Scientist: The target is bacterial dUTP diphosphatase: MPSKAYPGDLGFDLYASVDCEIPPSEQAAVGTGITVEMPEGWGGILKDRSSMALKRIYISAGVIDQGYRGEIKALLRNESQVTYKIRRGDKIAQMVPVQVTDWTVMETSGLKDTDRDANGFGSSGK

The starting nanobody, numbered sequentially along its chain, is: QVQLVESGGGSVQAGGSLRLSCAASGSSISNYAMGWYRQAPGKQRELVAAIDLLLFKIYADFVKGRFTISRDNAKNTVYLQMNSLKPEDTAVYYCKAILSNDPLDEDGISYWGQGTQVTVSS

Modelled complex:
């Protein structure tokens, strides 16, 4: 029975590259030993594992911009009353690829109509 | 079902470059995540680089920008460009094909090549 892979999984599993401990009410940036180069138009979001969230261990921040080239680290927050132990090789997060949306934010009233600027359109009347 | 053959290994002086190729046959690699691993004598096999179906590239931190993975699905081939080689890079390099969306999946169906030796002398 597979323990890590299911059909339809969309993300990359991230594994701890070091041993570490996170005391109660503290957080740690846990390294994964990898870097990621994302194609144009894509970014990533780190997600908690449900098994860790049940133990009150959460990802605090997880947006990875397309241009980020540093080591991927999972910022894990321990909101339990016991020290959480991580061993090298433990799965600590998942990175989900996200396509960057290229859409225009509009406000329904008060926006100026910038498409009406005809300065570059043969407007010199010459 | 897919067969993988690595080439491009050899001996090189420190600071030099090599380009490894992994030619696949029997199936198209267009449906596989692809990876390069290495194993030095007495050490465990370790990830060097991987590339998924969306062209996300994953590198071990020790690569530090020196290596580049790429794939050419039309030629059914995966490459590893290795620059600024160090003696610590001496190992047998293996190509891996993984039938999974996750190029780091260790439990899914996967296929390995036979390996190509890279030797970097100081």
């Amino acid at each position: 029975m597979p323990s890590k892979a299911y059909p339809g999984d969309l993300g990359f599993d991230l594994y701890a590259s070091v041993d570490c401990e996170i005391p109660p009410s503290e957080q740690a940036a846990v390294g994964t030993g990898i870097t990621v180069e994302m194609p144009e138009g894509w970014g990533g979001i780190l997600k908690d594992r449900s098994s860790m969230a049940l133990k009150r261990i959460y990802i605090s921040a997880g947006v990875i911009d397309q241009g980020y080239r540093g080591e991927i680290k999972a910022l894990l927050r321990n909101e339990s009353q016991v020290t959480y132990k991580i061993r090298r090789g433990d799965k600590i997060a998942q990175m989900v690829p996200v396509q960057v949306t290229d859409w225009t934010v509009m406000e329904t009233s008060g926006l100026k109509d910038t498409d009406r600027d005809a300065n570059g359109f043969g407007s010199s009347g010459k | 079902q897919v067969q993988l053959v690595e080439s491009g290994g050899g001996s090189v002086q420190a600071g030099g470059s090599l380009r490894l190729s992994c030619a696949a046959s029997g199936s198209s690699i267009s449906n596989y995540a692809m990876g390069w691993y290495r194993q030095a004598p007495g050490k465990q096999r370790e990830l060097v680089a991987a590339i998924d179906l969306l062209l996300f590239k994953i590198y071990a931190d020790f690569v530090k920008g020196r290596f580049t993975i790429s794939r050419d699905n039309a030629k059914n081939t995966v490459y590893l460009q290795m620059n600024s080689l160090k003696p610590e890079d001496t190992a047998v390099y293996y190509c891996k094909a993984i039938l999974s969306n996750d190029p780091l999946d260790e439990d899914g169906i996967s296929y390995w090549g036979q390996g190509t030796q890279v030797t970097v002398s100081s």

All structures and binding effects here are computed rather than measured, so they may be mistaken.

The first design combines L54G, F56Y and Y59R in CDR2. The binder's Leu54 touches target Trp42, its Phe56 rests against target Phe12, Met38, Pro39, Trp42 and Pro97, and its Tyr59 pairs backbones with target Thr35. Could these substitutions weaken the interaction?

Colleague: Yes, they are predicted to weaken it, so the starting nanobody remains the current lead. No reliable pose emerges. Removing a leucine side chain or bringing a hydroxyl into a hydrophobic patch could be costly, but the effects cannot be separated.

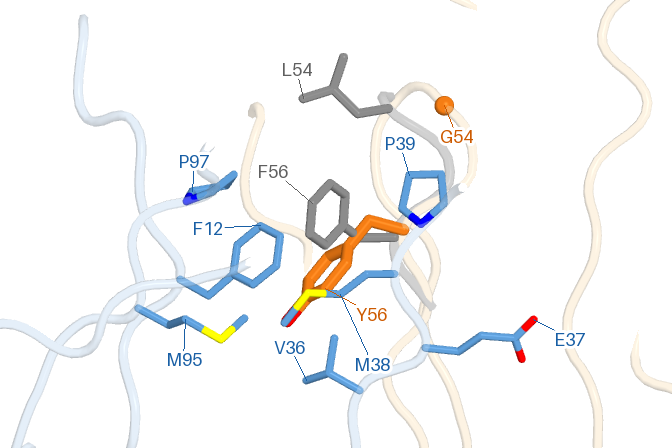
F56Y and L54G on the earlier pose near target Phe12, Met38 and Pro97, with old side chains gray, new ones orange and target residues blue. Only one of the repeated predictions is pictured each time, with dashes for its possible hydrogen bonds; some don't hold up in repeat predictions, and the text doesn't count them.

Scientist: Next are L55V, P103L and L104I. The binder's Leu55 grazes target Glu37 and Pro39. In CDR3, its Pro103 lies against target Phe12, and its Leu104 brushes target Asp13 and Ile34. How does affinity change?

Colleague: Predicted affinity falls sharply, and the binder cannot be placed with confidence. Losing proline's rigidity may unsettle CDR3, although either of the other substitutions could contribute.

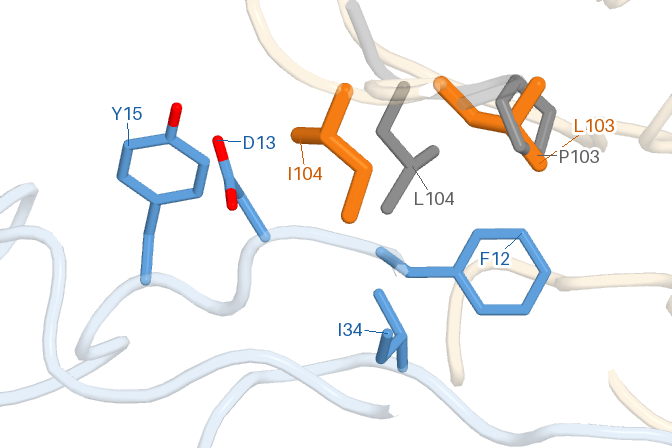
L104I and P103L near target Phe12, Asp13, Tyr15 and Ile34.

Scientist: The binder's Gly108, in CDR3, has no consistent target contact. Would G108A make the binder better?

Colleague: Probably, yes. Predicted binding improves, and this becomes the current lead. Alanine has no consistent contact either, so contacts here don't explain the gain. It allows fewer backbone conformations than glycine and may steady the loop.

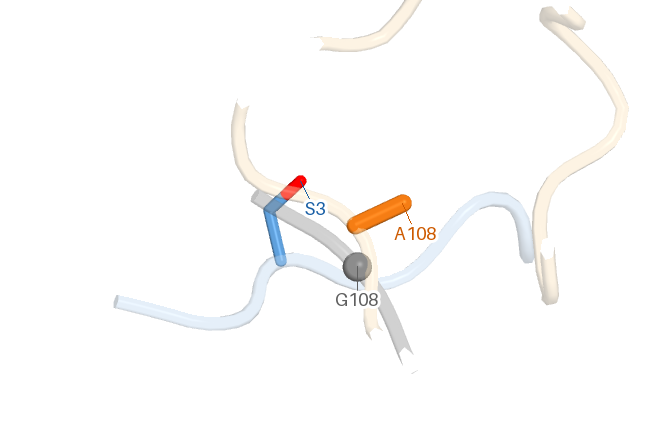
G108A with target Ser3.

Scientist: Now take A33P, K57R and L104F. The binder's Ala33, in CDR1, has no lasting contact. Its Lys57 lies against target Glu37, their backbones hydrogen-bonded, and its Leu104 now makes a backbone hydrogen bond to target Tyr15. Do these render the binder less effective?

Colleague: Yes, far less effective in the prediction, with no dependable pose. Proline restricts the backbone and removes an amide hydrogen, making it a suspect, but this design alone cannot assign blame.

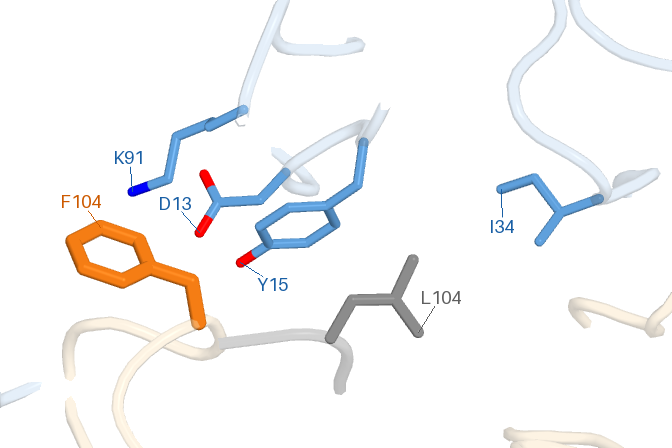
L104F on the earlier pose near target Asp13, Tyr15, Ile34 and Lys91.

Scientist: L54K and F56M replace the binder's leucine beside target Trp42 and its phenylalanine in the hydrophobic patch, while I109L changes a CDR3 residue without regular contacts. Does this variant bind more tightly than the current lead?

Colleague: No, modelled binding is weaker. The binder's Lys54 only skims target Pro39, and its Leu109 stays unengaged. Its Met56 meets target Phe12, Val36, Met38 and Met95. Neither position 54 nor 56 now rests on target Trp42, which plausibly explains the loss.

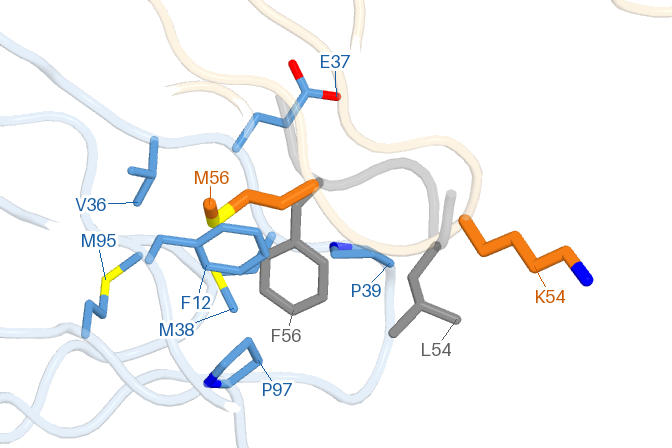
F56M and L54K near target Phe12, Val36, Met38, Pro39 and Met95.

Scientist: Can you tell me whether L104F alone, at the residue hydrogen-bonded to target Tyr15, improves or worsens binding?

Colleague: Neither; the prediction looks neutral, and the current lead stays. The binder's Phe104 trades that bond for contact with target Phe12, which its Asp52 and Phe56 stop touching. Its Leu54 reaches target Pro97, and its Asn101 bonds to the backbone of target Asp9. Gains and losses seem to cancel.

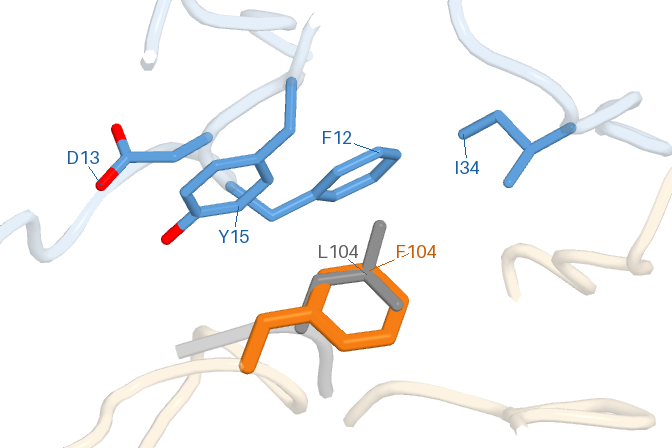
L104F near target Phe12, Asp13, Tyr15 and Ile34.

Scientist: Could pairing K57R with L104F, at the positions facing target Glu37 and Tyr15, weaken the interaction?

Colleague: Unlikely; it is expected to stay similar, so neither is carried forward. The binder's Arg57 keeps the backbone bond and adds a salt bridge to target Glu37. Its Phe104 touches target Phe12 and Tyr15 while retaining its hydrogen bond. The salt bridge brings no evident gain, perhaps because water competes for both charges.

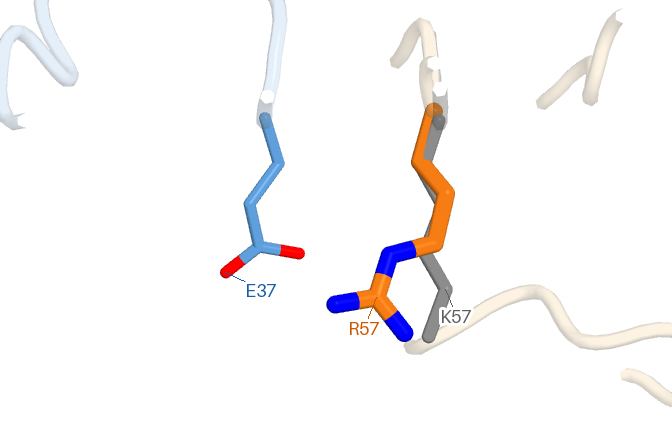
K57R beside target Glu37.

Scientist: How does A33P by itself change affinity, given that the alanine has no lasting target contact?

Colleague: It is predicted to lower it greatly, leaving no trustworthy pose. With the current lead's surrounding residues, proline may distort the base of CDR1. That could also explain the earlier loss alongside K57R and L104F, which are neutral as a pair.

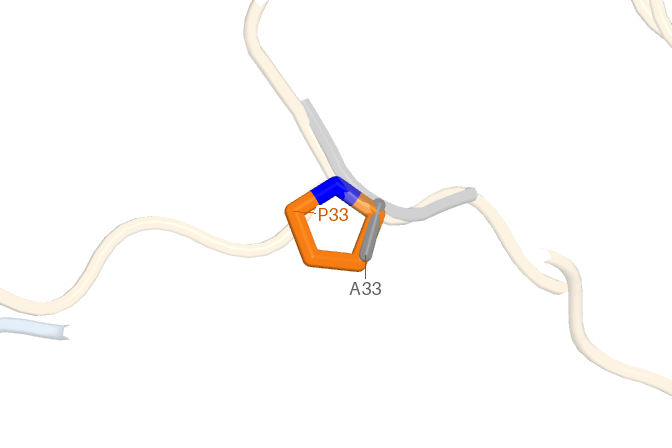
A33P on the earlier pose, with no target residue close enough to draw.

Scientist: F56W enlarges the binder's ring beside target Met38, Pro39 and Trp42, and L104V shortens the residue bonded to target Tyr15. Would they make the binder better?

Colleague: Probably not; predicted binding looks far worse, and the pose is uncertain. Tryptophan may be too bulky for this patch, or valine's branching near the backbone may disturb CDR3.

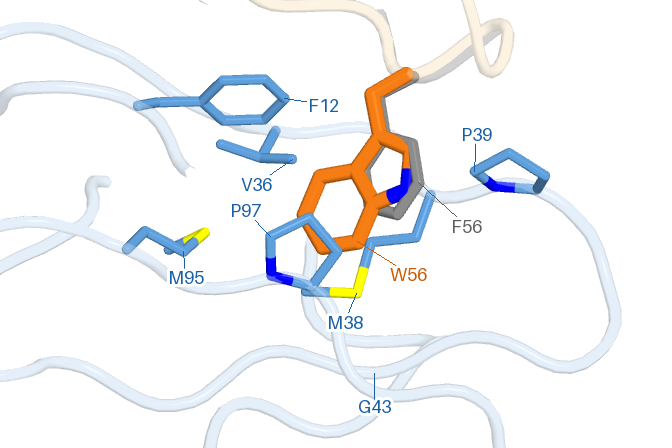
F56W near target Phe12, Met38, Pro39, Gly43 and Pro97.

Scientist: Next come D102N and A108G. The binder's Asp102 touches target Gly11, Phe12 and Asp13, bonding to the last one's backbone despite their like charges. Its Ala108 has no regular partner. Do these render the binder less effective?

Colleague: Yes, it is predicted to be less effective. The binder's Asn102 retains only target Phe12, and its Leu104 loses the bond to target Tyr15. Removing the charge might seem helpful, but restoring glycine also undoes an earlier gain, so asparagine's own effect is unclear.

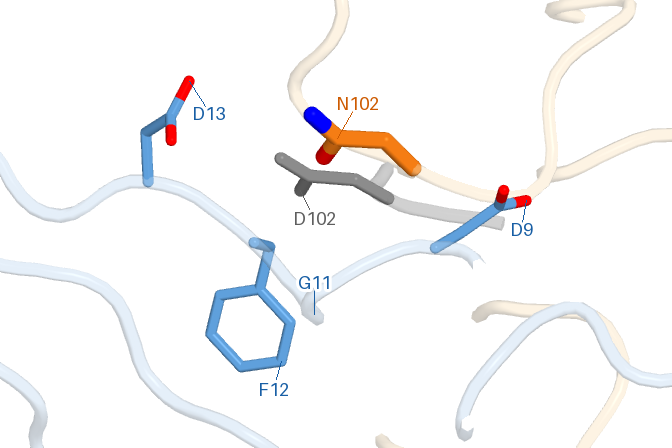
D102N near target Asp9, Gly11, Phe12 and Asp13.

Scientist: Consider N101M, L104N and D105L. The binder's Asn101 lightly brushes target Ala5, Asp9 and Phe12, its Leu104 bonds to target Tyr15, and its Asp105 sits near the similarly charged target Asp9 and Asp13. Does this variant bind more tightly than the current lead?

Colleague: No, computed binding is much weaker, with no convincing pose to interpret. Rearranging the polar and hydrophobic side chains may reshape CDR3, outweighing any relief of repulsion.

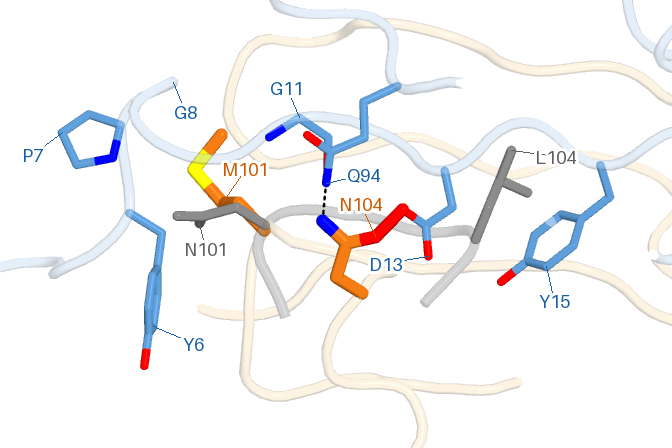
N101M and L104N near target Tyr6, Pro7, Asp13 and Tyr15.

Scientist: Now A33P, D52T and L104F. The binder's Ala33 has no lasting contact, its Asp52 in CDR2 touches target Phe12, and its Leu104 bonds to target Tyr15. Can you tell me whether this improves or worsens binding?

Colleague: It improves predicted binding, and all three enter the current lead. The binder's Thr52 touches target Phe12, its Phe104 meets target Phe12 and Tyr15, and its Pro33 stays unengaged. Its Leu54 gains target Pro97, while its Phe56 exchanges target Phe12 for Val36.

Alone, A33P looks very harmful and L104F neutral, so context matters. Uncharged threonine may suit the aromatic surface better than aspartate and may accommodate the proline, but no design isolates D52T.

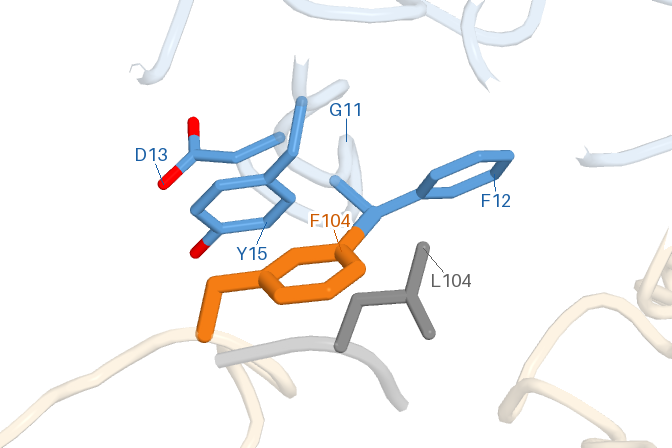
L104F, with the old binder laid onto the new pose, near target Gly11, Phe12, Asp13 and Tyr15.

Scientist: K57H changes the binder's partner for target Glu37, and E106D shortens a CDR3 residue that now lacks consistent contacts. Could they weaken the interaction?

Colleague: Unlikely; modelled binding stays similar, and the current lead stands. The binder's His57 keeps the backbone bond but no longer rests against target Glu37, which its Tyr59 now touches. Its Asp106 remains unengaged. At position 57, the backbone seems to matter more than the side chain.

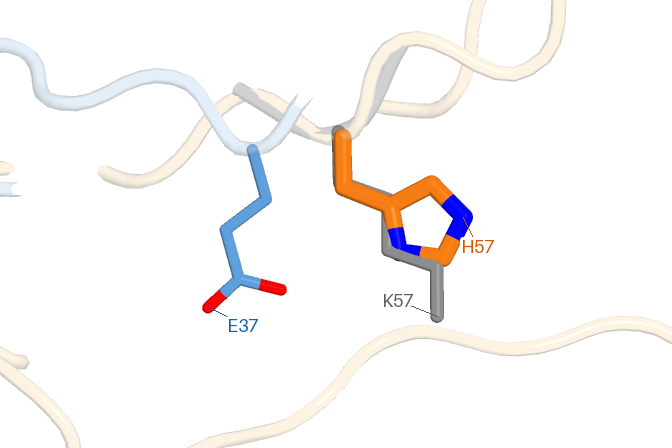
K57H beside target Glu37.

Scientist: How do Y59N and I98T change affinity? The binder's Tyr59 pairs backbones with target Thr35, and its Ile98, in CDR3, has no persistent contact.

Colleague: They are predicted to raise it, and both join the current lead. The binder's Asn59 keeps the backbone bond, and its Thr98 finds no regular partner. Its Asp102 now touches and hydrogen-bonds to target Tyr15, while its Phe56 loses target Val36 and its Phe104 loses target Phe12. The benefit may come indirectly from loop positioning, and neither substitution can take sole credit.

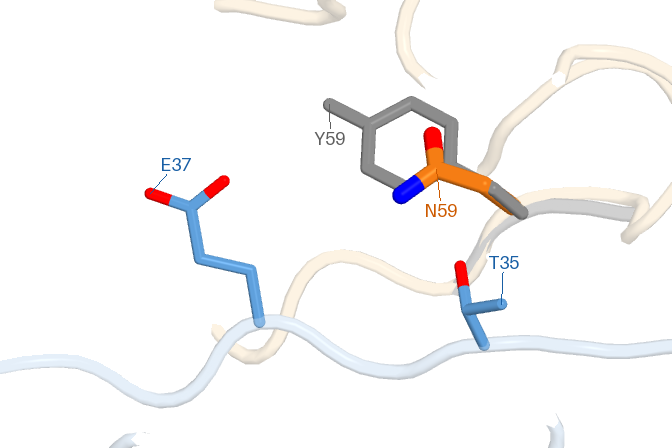
Y59N near target Thr35 and Glu37.

Scientist: Would L55M and F56L make the binder better? Its Leu55 grazes target Glu37 and Pro39, and its Phe56 sits against target Met38, Pro39, Trp42 and Pro97.

Colleague: Probably not; the prediction looks worse. The binder's Met55 remains peripheral, and its Leu56 gains target Phe12 but loses Trp42. Its Leu54 also loses target Leu10 and Pro97. New contacts with target Lys4 and Ala5 apparently don't compensate, suggesting that the phenyl ring helps seat CDR2.

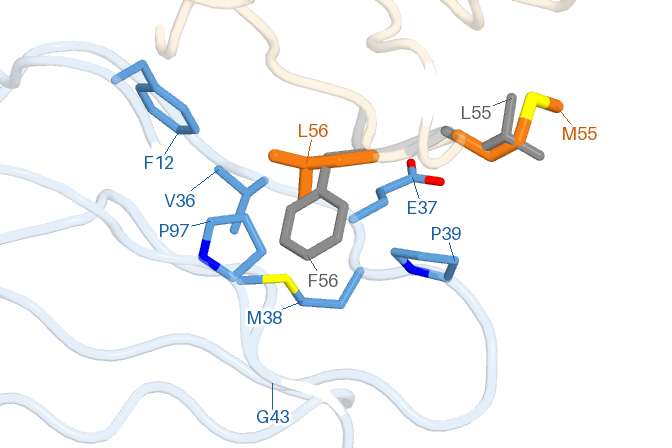
F56L and L55M near target Phe12, Glu37, Met38, Pro39 and Pro97.

Scientist: Which design is best overall?

Colleague: The one carrying A33P, D52T, Y59N, I98T, L104F and G108A. It is predicted to bind far better than the start, with a confidently modelled interface.

Its sequence is: QVQLVESGGGSVQAGGSLRLSCAASGSSISNYPMGWYRQAPGKQRELVAAITLLLFKINADFVKGRFTISRDNAKNTVYLQMNSLKPEDTAVYYCKATLSNDPFDEDAISYWGQGTQVTVSS

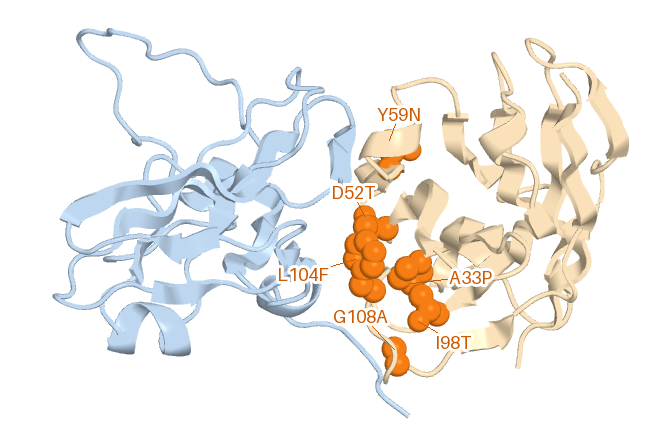
The final complex, with the target pale blue, the binder pale orange and side chains that differ from the start as orange spheres.

Scientist: What does this target want from a binder?

Colleague: The predictions favor a hydrophobic CDR2 face, with the binder's Leu54 and Phe56 against target Trp42 and Pro97, and its Thr52 and Ile58 against target Phe12. Binder positions 57, 59 and 61 pair backbones with target Glu37, Thr35 and Gly33, and the first two tolerate different polar side chains.

In CDR3, they favor the binder's Asp102 as a hydrogen-bond partner for target Tyr15, leucine or phenylalanine at 104, and alanine over glycine at 108.

They argue against replacing the binder's Phe56 or Pro103, or reshuffling CDR3's polarity, although that evidence comes from combined substitutions. Proline at binder position 33 is disfavored alone and looks acceptable only in the designs that also carry Thr52 and Phe104.